Student: The target is DNA-deoxyinosine glycosylase from Eubacteriales, and the binder is an 85-residue minibinder.

Target sequence: MKICFFEPVYSSESKILILGTMPSVMSVKNGFYYSHPQNIFWRVMTEVLGEQKAPQSPEEKRNMMLKHDIAIWDVLYSCEIKNSSDASIKKPVANNLELVIKNSKISAVFTTGKTAEKLYNKLCYNKTGIKSINLPSTSPANRGNYNYEQTVEHYKVILNYL

Starting binder sequence: PSFEEASDDEREELEREIRILRLFREFLKAAIREISEDDDDDDDDEEVIKELEDEIEEVEYELAEMEGRFSASELEERRRRFHHH

Modelled complex:
């Protein structure tokens, strides 16, 4: 049986796709995208989308994304491959973003942080044909370039596509 | 809880998490190799590689903690077997 960390969140009505690089260790342990306690993604999205309270559970987070026609996934394929050995992974493998895009109304793709942007351009852009719009990373590891308010201002660009 | 206190289901979940983290580490290493093989000499590549290396360090820290838990339990089990002689 193939085990994937996170399936994409999307519906046939999704209008935008937001991509990180891959799940962090803490997000996997907490069971949903961007769920590291110090990751500000859900705070930022709550403010940008005009919600009154940040979602807490994975189901609330999924429902908020779907309510606003937002798809989320990651650039890198992160499913456990049966009989895989560590030595067999020689090149990064991207998620099949085209299937999500073709089965929805997605017209804009956003990458969170420079790593996601670099890998999207290298692995995905030739297949999707959509140039990504880069957003600041919300991860604590990428701190330094923007404070919370500046990050919210950058993320408001998604509203132009909803 | 410690490994000795874990049910069979909890042990299986811990083993799955370790496999997942090892896979994470290999994907991150593969991403670094892909970016390093590119000849475009982008200044952003240095920053991207550093971010990936920092993520690998986080994964390796978690693995060390979890695998230490298994190592302690495994050694305990071996000691019990030898004490019956």
């Amino acid at each position: 049986m193939k085990i994937c960390f996170f399936e994409p969140v999307y519906s046939s009505e999704s209008k935008i796709l937001i991509l990180g690089t891959m799940p962090s260790v803490m997000s996997v342990k907490n069971g949903f995208y961007y769920s590291h306690p110090q990751n500000i993604f859900w705070r930022v999205m709550t403010e940008v989308l005009g919600e009154q309270k940040a979602p807490q559970s994975p189901e609330e987070k999924r429902n908020m994304m779907l309510k606003h026609d937002i798809a989320i996934w990651d650039v890198l394929y992160s499913c456990e491959i049966k009989n895989s050995s560590d030595a067999s992974i020689k090149k990064p493998v991207a998620n099949n973003l085209e299937l999500v895009i073709k089965n929805s109304k997605i017209s804009a793709v956003f990458t969170t942080g420079k790593t996601a942007e670099k890998l999207y351009n290298k692995l995905c852009y030739n297949k999707t044909g959509i140039k990504s719009i880069n957003l600041p990373s919300t991860s604590p590891a990428n701190r330094g370039n923007y404070n919370y308010e500046q990050t919210v201002e950058h993320y408001k660009v998604i509203l132009n596509y909803l | 809880p410690s490994f000795e206190e874990a049910s069979d289901d909890e042990r299986e979940e811990l083993e799955r998490e370790i496999r997942i983290l090892r896979l994470f580490r290999e994907f991150l290493k593969a991403a670094i190799r892909e970016i390093s093989e590119d000849d475009d000499d982008d200044d952003d590549d240095e920053e991207v590689i550093k971010e990936l290396e920092d993520e690998i360090e986080e994964v390796e820290y978690e693995l060390a903690e979890m695998e230490g838990r298994f190592s302690a339990s495994e050694l305990e089990e071996r000691r019990r077997r030898f004490h019956h002689h």

Tutor: Structures and binding outcomes alike come from a structure prediction model; none of them is a laboratory measurement.

Student: The first design makes one swap to the starting binder, E to Q at position 15 in helix 1. How does it do?

Tutor: It is expected to bind about as well as the start, so the start remains the running best. Binder E15 has no steady contact with the target, and neither does Q15. Removing a negative charge there probably matters little because nothing on the target is close enough to feel it.

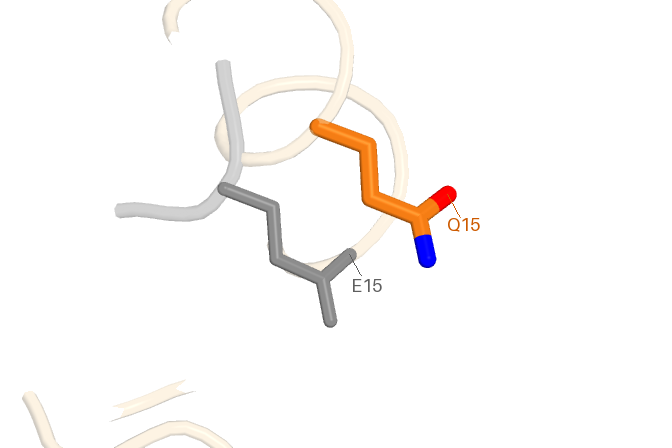
Close-up of the binder's E to Q swap at position 15, old side chain gray and new one orange, with no target residue near enough to be drawn in blue. Each close-up shows one of several predicted models, with close polar atoms joined by dashes; only those that persist from model to model count as bonds in the text.

Student: Next, L to S at position 28, also in helix 1. What happens when a greasy side chain becomes a small polar one?

Tutor: This design is expected to be a stronger binder than the start, and it becomes the running best. Binder L28 rests against the target's M22, while S28 hardly reaches it. Elsewhere, binder R19 and I20 now touch target I3, and I20 also meets target V28, though binder E62 loses its contact with target V25. Perhaps the neighbours' new contacts outweigh the lost one, but that is only an inference.

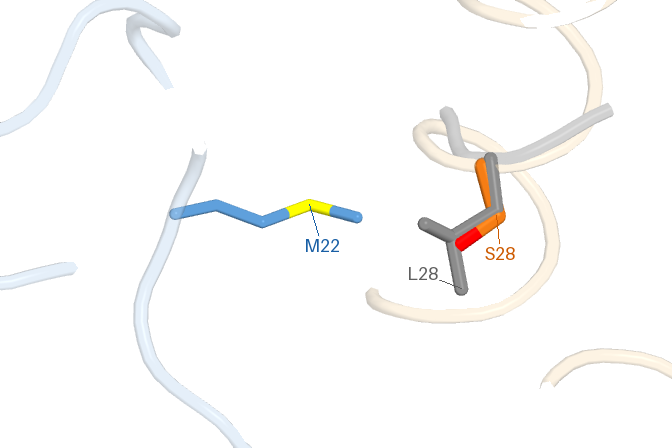
Close-up of the binder's L to S swap at position 28, with target residue M22.

Student: Keeping S28, the next design swaps F to N at position 27. How does that compare?

Tutor: The modelled interface improves again, and N27 is carried forward with S28. Binder F27 lies against target S78 and I89. N27 instead hydrogen-bonds to the backbone of target Y77 and V93. A polar side chain plausibly suits a spot where exposed backbone can be hydrogen-bonded. The whole binder also shifts on the target, so the gain can't be pinned on those bonds alone.

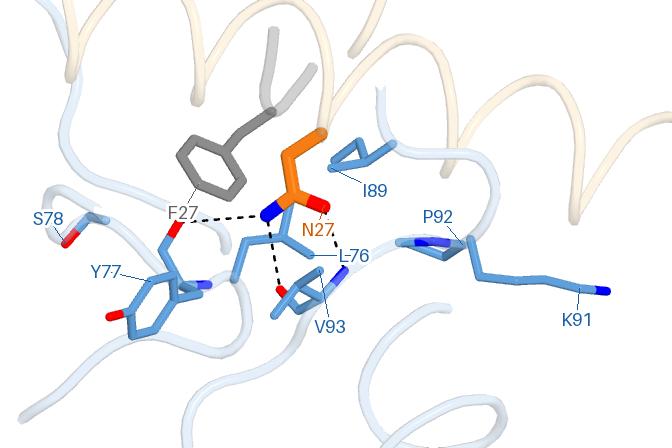
Close-up of the binder's F to N swap at position 27, with target residues including Y77, S78, I89 and V93.

Student: Now helix 2: V to I at position 48, a slightly larger side chain of the same kind.

Tutor: It comes out level with the running best, which stays as it is. Binder V48 already touches target K114 and T115, and I48 keeps both while adding K118. The extra contact is probably too small a change to matter, since both side chains are greasy and similar in size.

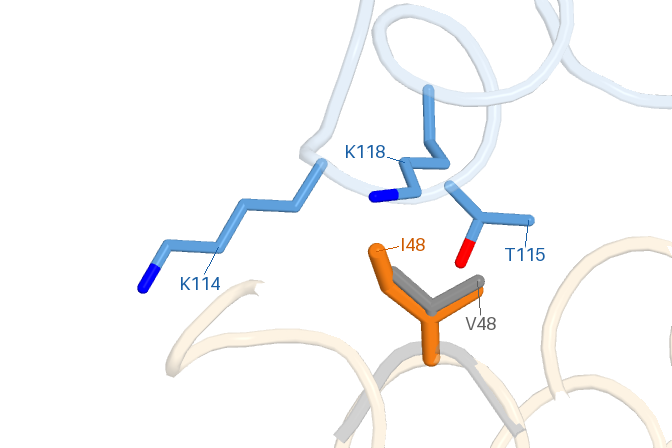
Close-up of the binder's V to I swap at position 48, with target residues K114, T115 and K118.

Student: Back in helix 1, what about R to A at position 19?

Tutor: That design is expected to be a weaker binder, so R19 stays. Binder R19 forms a salt bridge with target E80, and A19 has no steady contact at all. Alanine has no charge to offer the target's glutamate, which is the likely reason for the drop. Binder R16 also loses its touch on target I3.

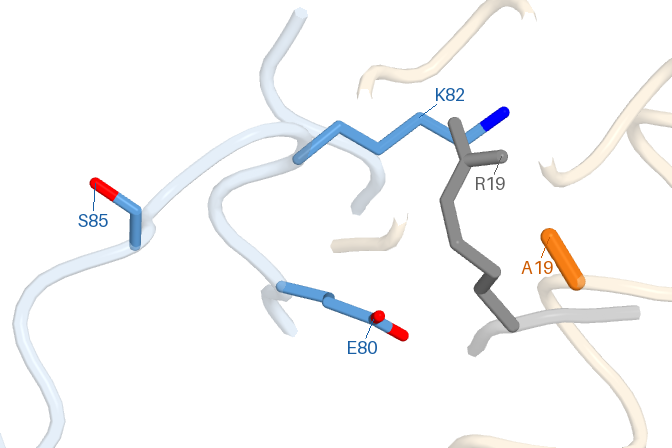
Close-up of the binder's R to A swap at position 19, with target residues E80, K82 and S85.

Student: Position 23 gets a similar trim, L to A. Does it behave the same way?

Tutor: No, this one is predicted to hold level with the running best, which is unchanged. Binder L23 touches target Y77, I81 and I89, and A23 keeps only I81. Losing that much greasy contact might be expected to cost something, and the contacts don't show why it doesn't.

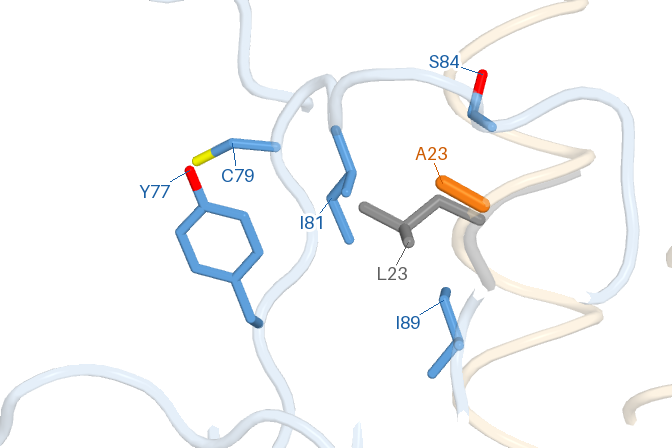
Close-up of the binder's L to A swap at position 23, with target residues including Y77, I81 and I89.

Student: Next is R to K at position 16, one positive side chain for another.

Tutor: Little changes in the prediction, and R16 stays in the running best. Binder R16 touches target I3 and E80, while K16 keeps only I3. The positive charge is retained, which may be why the swap is tolerated.

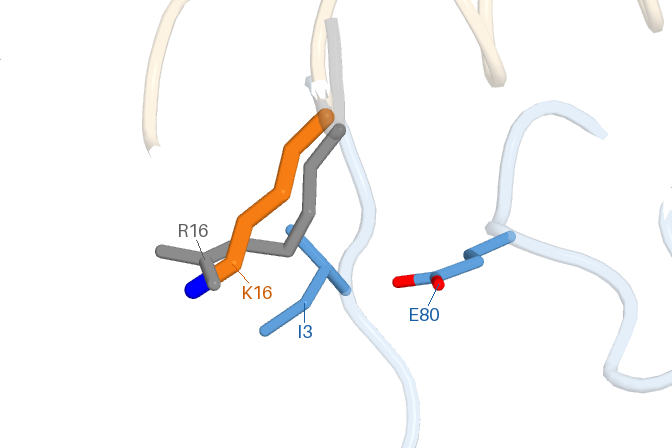
Close-up of the binder's R to K swap at position 16, with target residues I3 and E80.

Student: And E to Q at position 62, in helix 2? It is the same kind of swap as at position 15.

Tutor: Here the modelled interface deteriorates, and E62 is kept. Binder E62 lies against target V25 and forms a salt bridge with target K29. Q62 manages only a hydrogen bond to K29. Unlike position 15, this one faces a positively charged target residue, so losing the negative charge probably hurts. Several helix 1 contacts rearrange too, some gained and some lost.

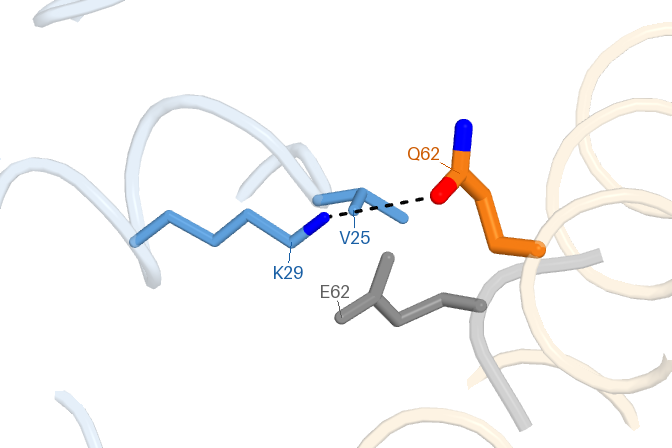
Close-up of the binder's E to Q swap at position 62, with target residues V25 and K29.

Student: The next design puts a large aromatic in place of a charge: E to F at position 34, in helix 1.

Tutor: It is expected to be a stronger binder, and F34 joins S28 and N27 in the running best. Binder E34 has a salt bridge with target K91 and a contact with P92. F34 gives up the salt bridge but covers P92, L119, K122 and L123. A broad greasy ring probably suits this largely greasy patch better than a charge does. The binder shifts again, though, and its R16 and R19 now hydrogen-bond to the target's backbone, so F34 may not account for all of the gain.

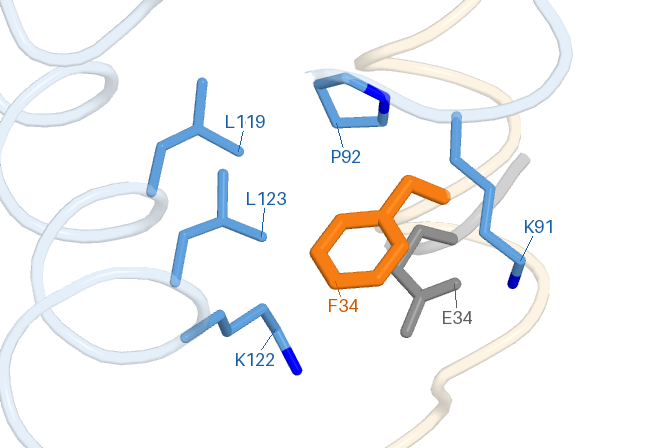
Close-up of the binder's E to F swap at position 34, with target residues K91, P92, L119, K122 and L123.

Student: With F34 in place, position 51 in helix 2 goes from E to N. What does the shorter, uncharged side chain do?

Tutor: It is expected to be a much weaker binder, and E51 stays. Binder E51 hydrogen-bonds to target T115 and lies against N142, whereas N51 hydrogen-bonds to N142 and loses T115. Asparagine is shorter, which may be why it can't serve both. The backbone hydrogen bonds from binder R16 and R19 vanish as well. Even so, the listed contacts don't fully explain so large a drop.

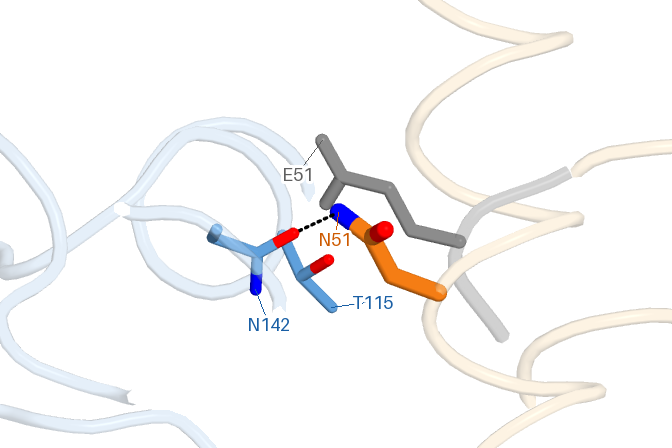
Close-up of the binder's E to N swap at position 51, with target residues T115 and N142.

Student: Position 31 in helix 1 goes from A to I, adding greasy bulk.

Tutor: The prediction is a near tie, and A31 stays. Binder A31 only grazes target P92 and L119, while I31 settles against L76 and L119. But binder I35 loses L119, and E51 and L52 both lose T115. The gain in one place is probably offset by those losses. It also suggests that losing the E51 bond to T115 isn't enough, by itself, to account for the drop with N51.

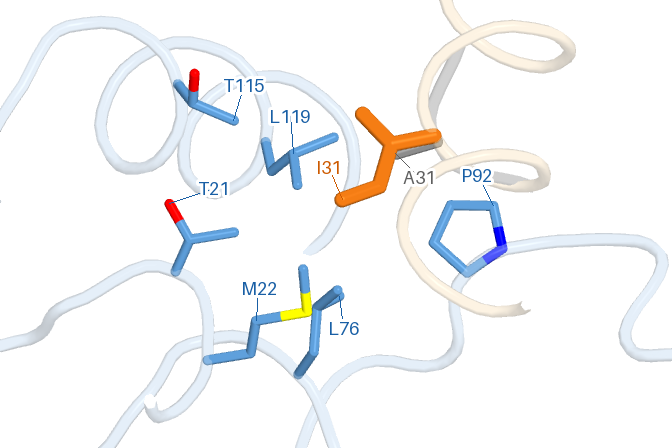
Close-up of the binder's A to I swap at position 31, with target residues including L76, P92, T115 and L119.

Student: E to Q at position 15 comes up again, this time on the binder with S28, N27 and F34. Does the new background matter?

Tutor: It makes no real difference: the design is again predicted to match the running best. Neither E15 nor Q15 has a steady contact with the target, even after the binder's shifts, so the same inference holds.

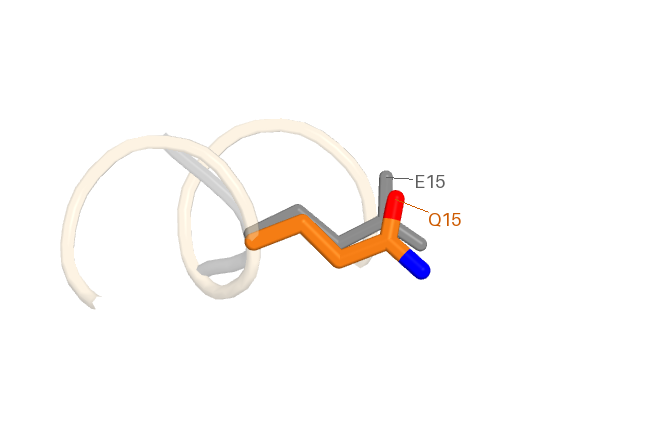
Close-up of the binder's E to Q swap at position 15 in the later background, with no target residue near enough to be drawn.

Student: What about E to D at position 12, near the start of helix 1?

Tutor: Its predicted binding is much the same, and the running best doesn't change. Neither side chain steadily touches the target, and both are negative. Small contacts appear elsewhere, with binder R16 bonding to the backbone of target K29 and F24 touching S24, but they bring no clear gain.

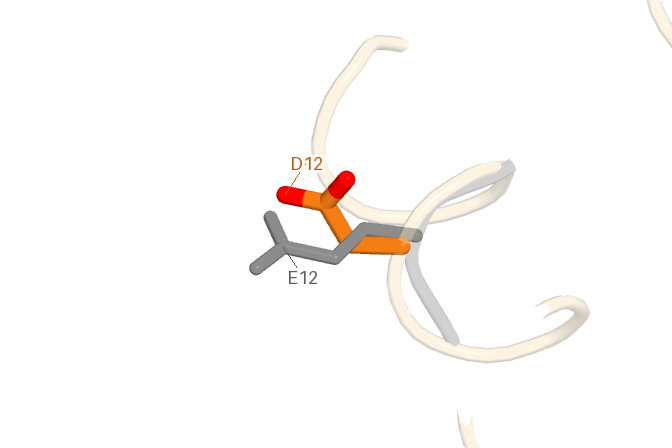
Close-up of the binder's E to D swap at position 12, with no target residue near enough to be drawn.

Student: Position 24 in helix 1 swaps F for L. Is the aromatic ring needed?

Tutor: Apparently not, since this design is predicted to be on a par with the running best, which keeps F24. Binder F24 covers target M22 and V25, and L24 covers those plus P23 and S24. Both side chains are large and greasy, which probably explains the tolerance. The backbone hydrogen bonds from R16 and R19 are lost here too, without a visible penalty.

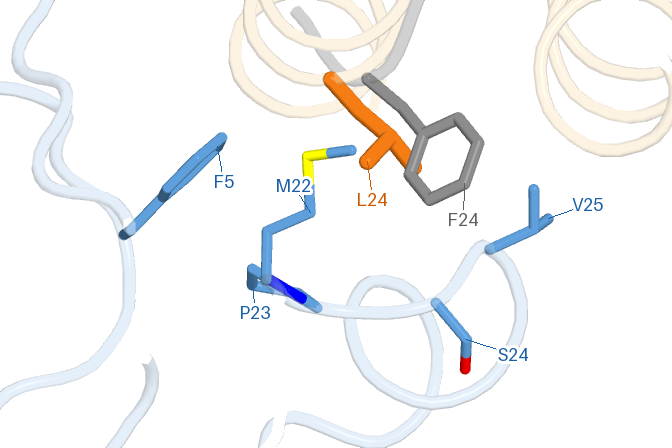
Close-up of the binder's F to L swap at position 24, with target residues F5, M22, P23, S24 and V25.

Student: And K to R at position 29 of the binder, not to be confused with the target's own K29?

Tutor: It ranks alongside the running best, which is kept. Neither K29 nor R29 on the binder steadily touches the target, and the charge is the same, so little change is unsurprising. Binder F24 and E26 each pick up a minor contact.

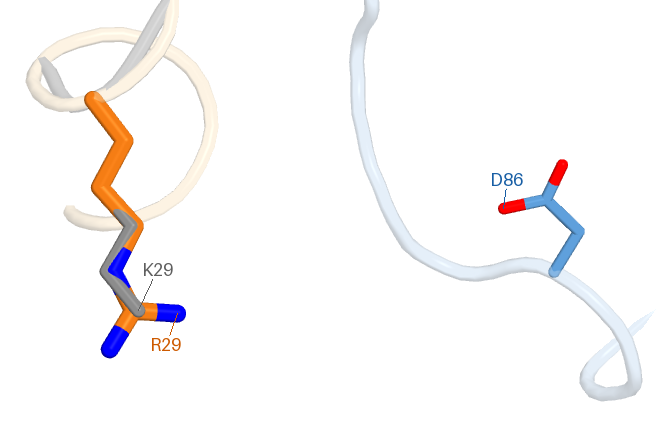
Close-up of the binder's K to R swap at position 29, with target residue D86.

Student: So which design ends up best?

Tutor: The one combining L to S at 28, F to N at 27 and E to F at 34. It is expected to be a far stronger binder than the start, and its modelled interface is a confident one.

Final binder sequence: PSFEEASDDEREELEREIRILRLFRENSKAAIRFISEDDDDDDDDEEVIKELEDEIEEVEYELAEMEGRFSASELEERRRRFHHH

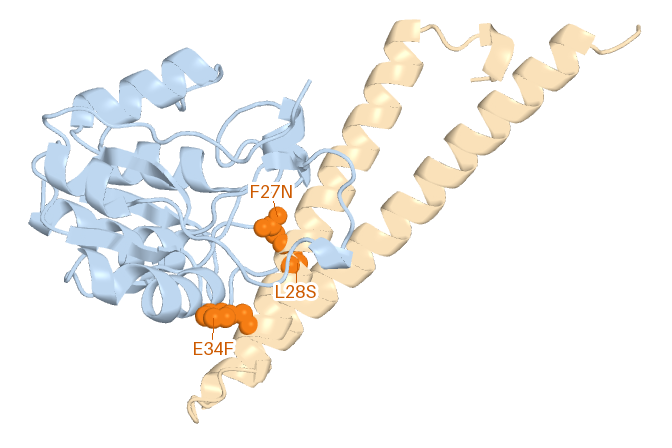
The whole final complex, target pale blue and binder pale orange, with the side chains that differ from the start as orange spheres.

Student: What does this target seem to want from a binder?

Tutor: The predictions favor matching charges at the edges. Keep a positive side chain at 19 for target E80, and a negative one at 62 for target K29. Position 16 tolerates either arginine or lysine. Keep glutamate at 51, near target T115 and N142, although the reason it matters so much is uncertain.

For the greasy patch around target P92, L119 and L123, the predictions favor a large aromatic at 34. At 24, near target M22 and V25, either phenylalanine or leucine serves. Asparagine at 27 and serine at 28 are favored over the greasy originals, though the shifts and rearrangements around them leave the cause in doubt.

What to avoid is removing a charge that has an opposite partner on the target, or assuming that more greasy bulk always helps: at 31 and 48 it brings no clear gain. Swaps at 12, 15 and 29, away from the target, are expected to change little.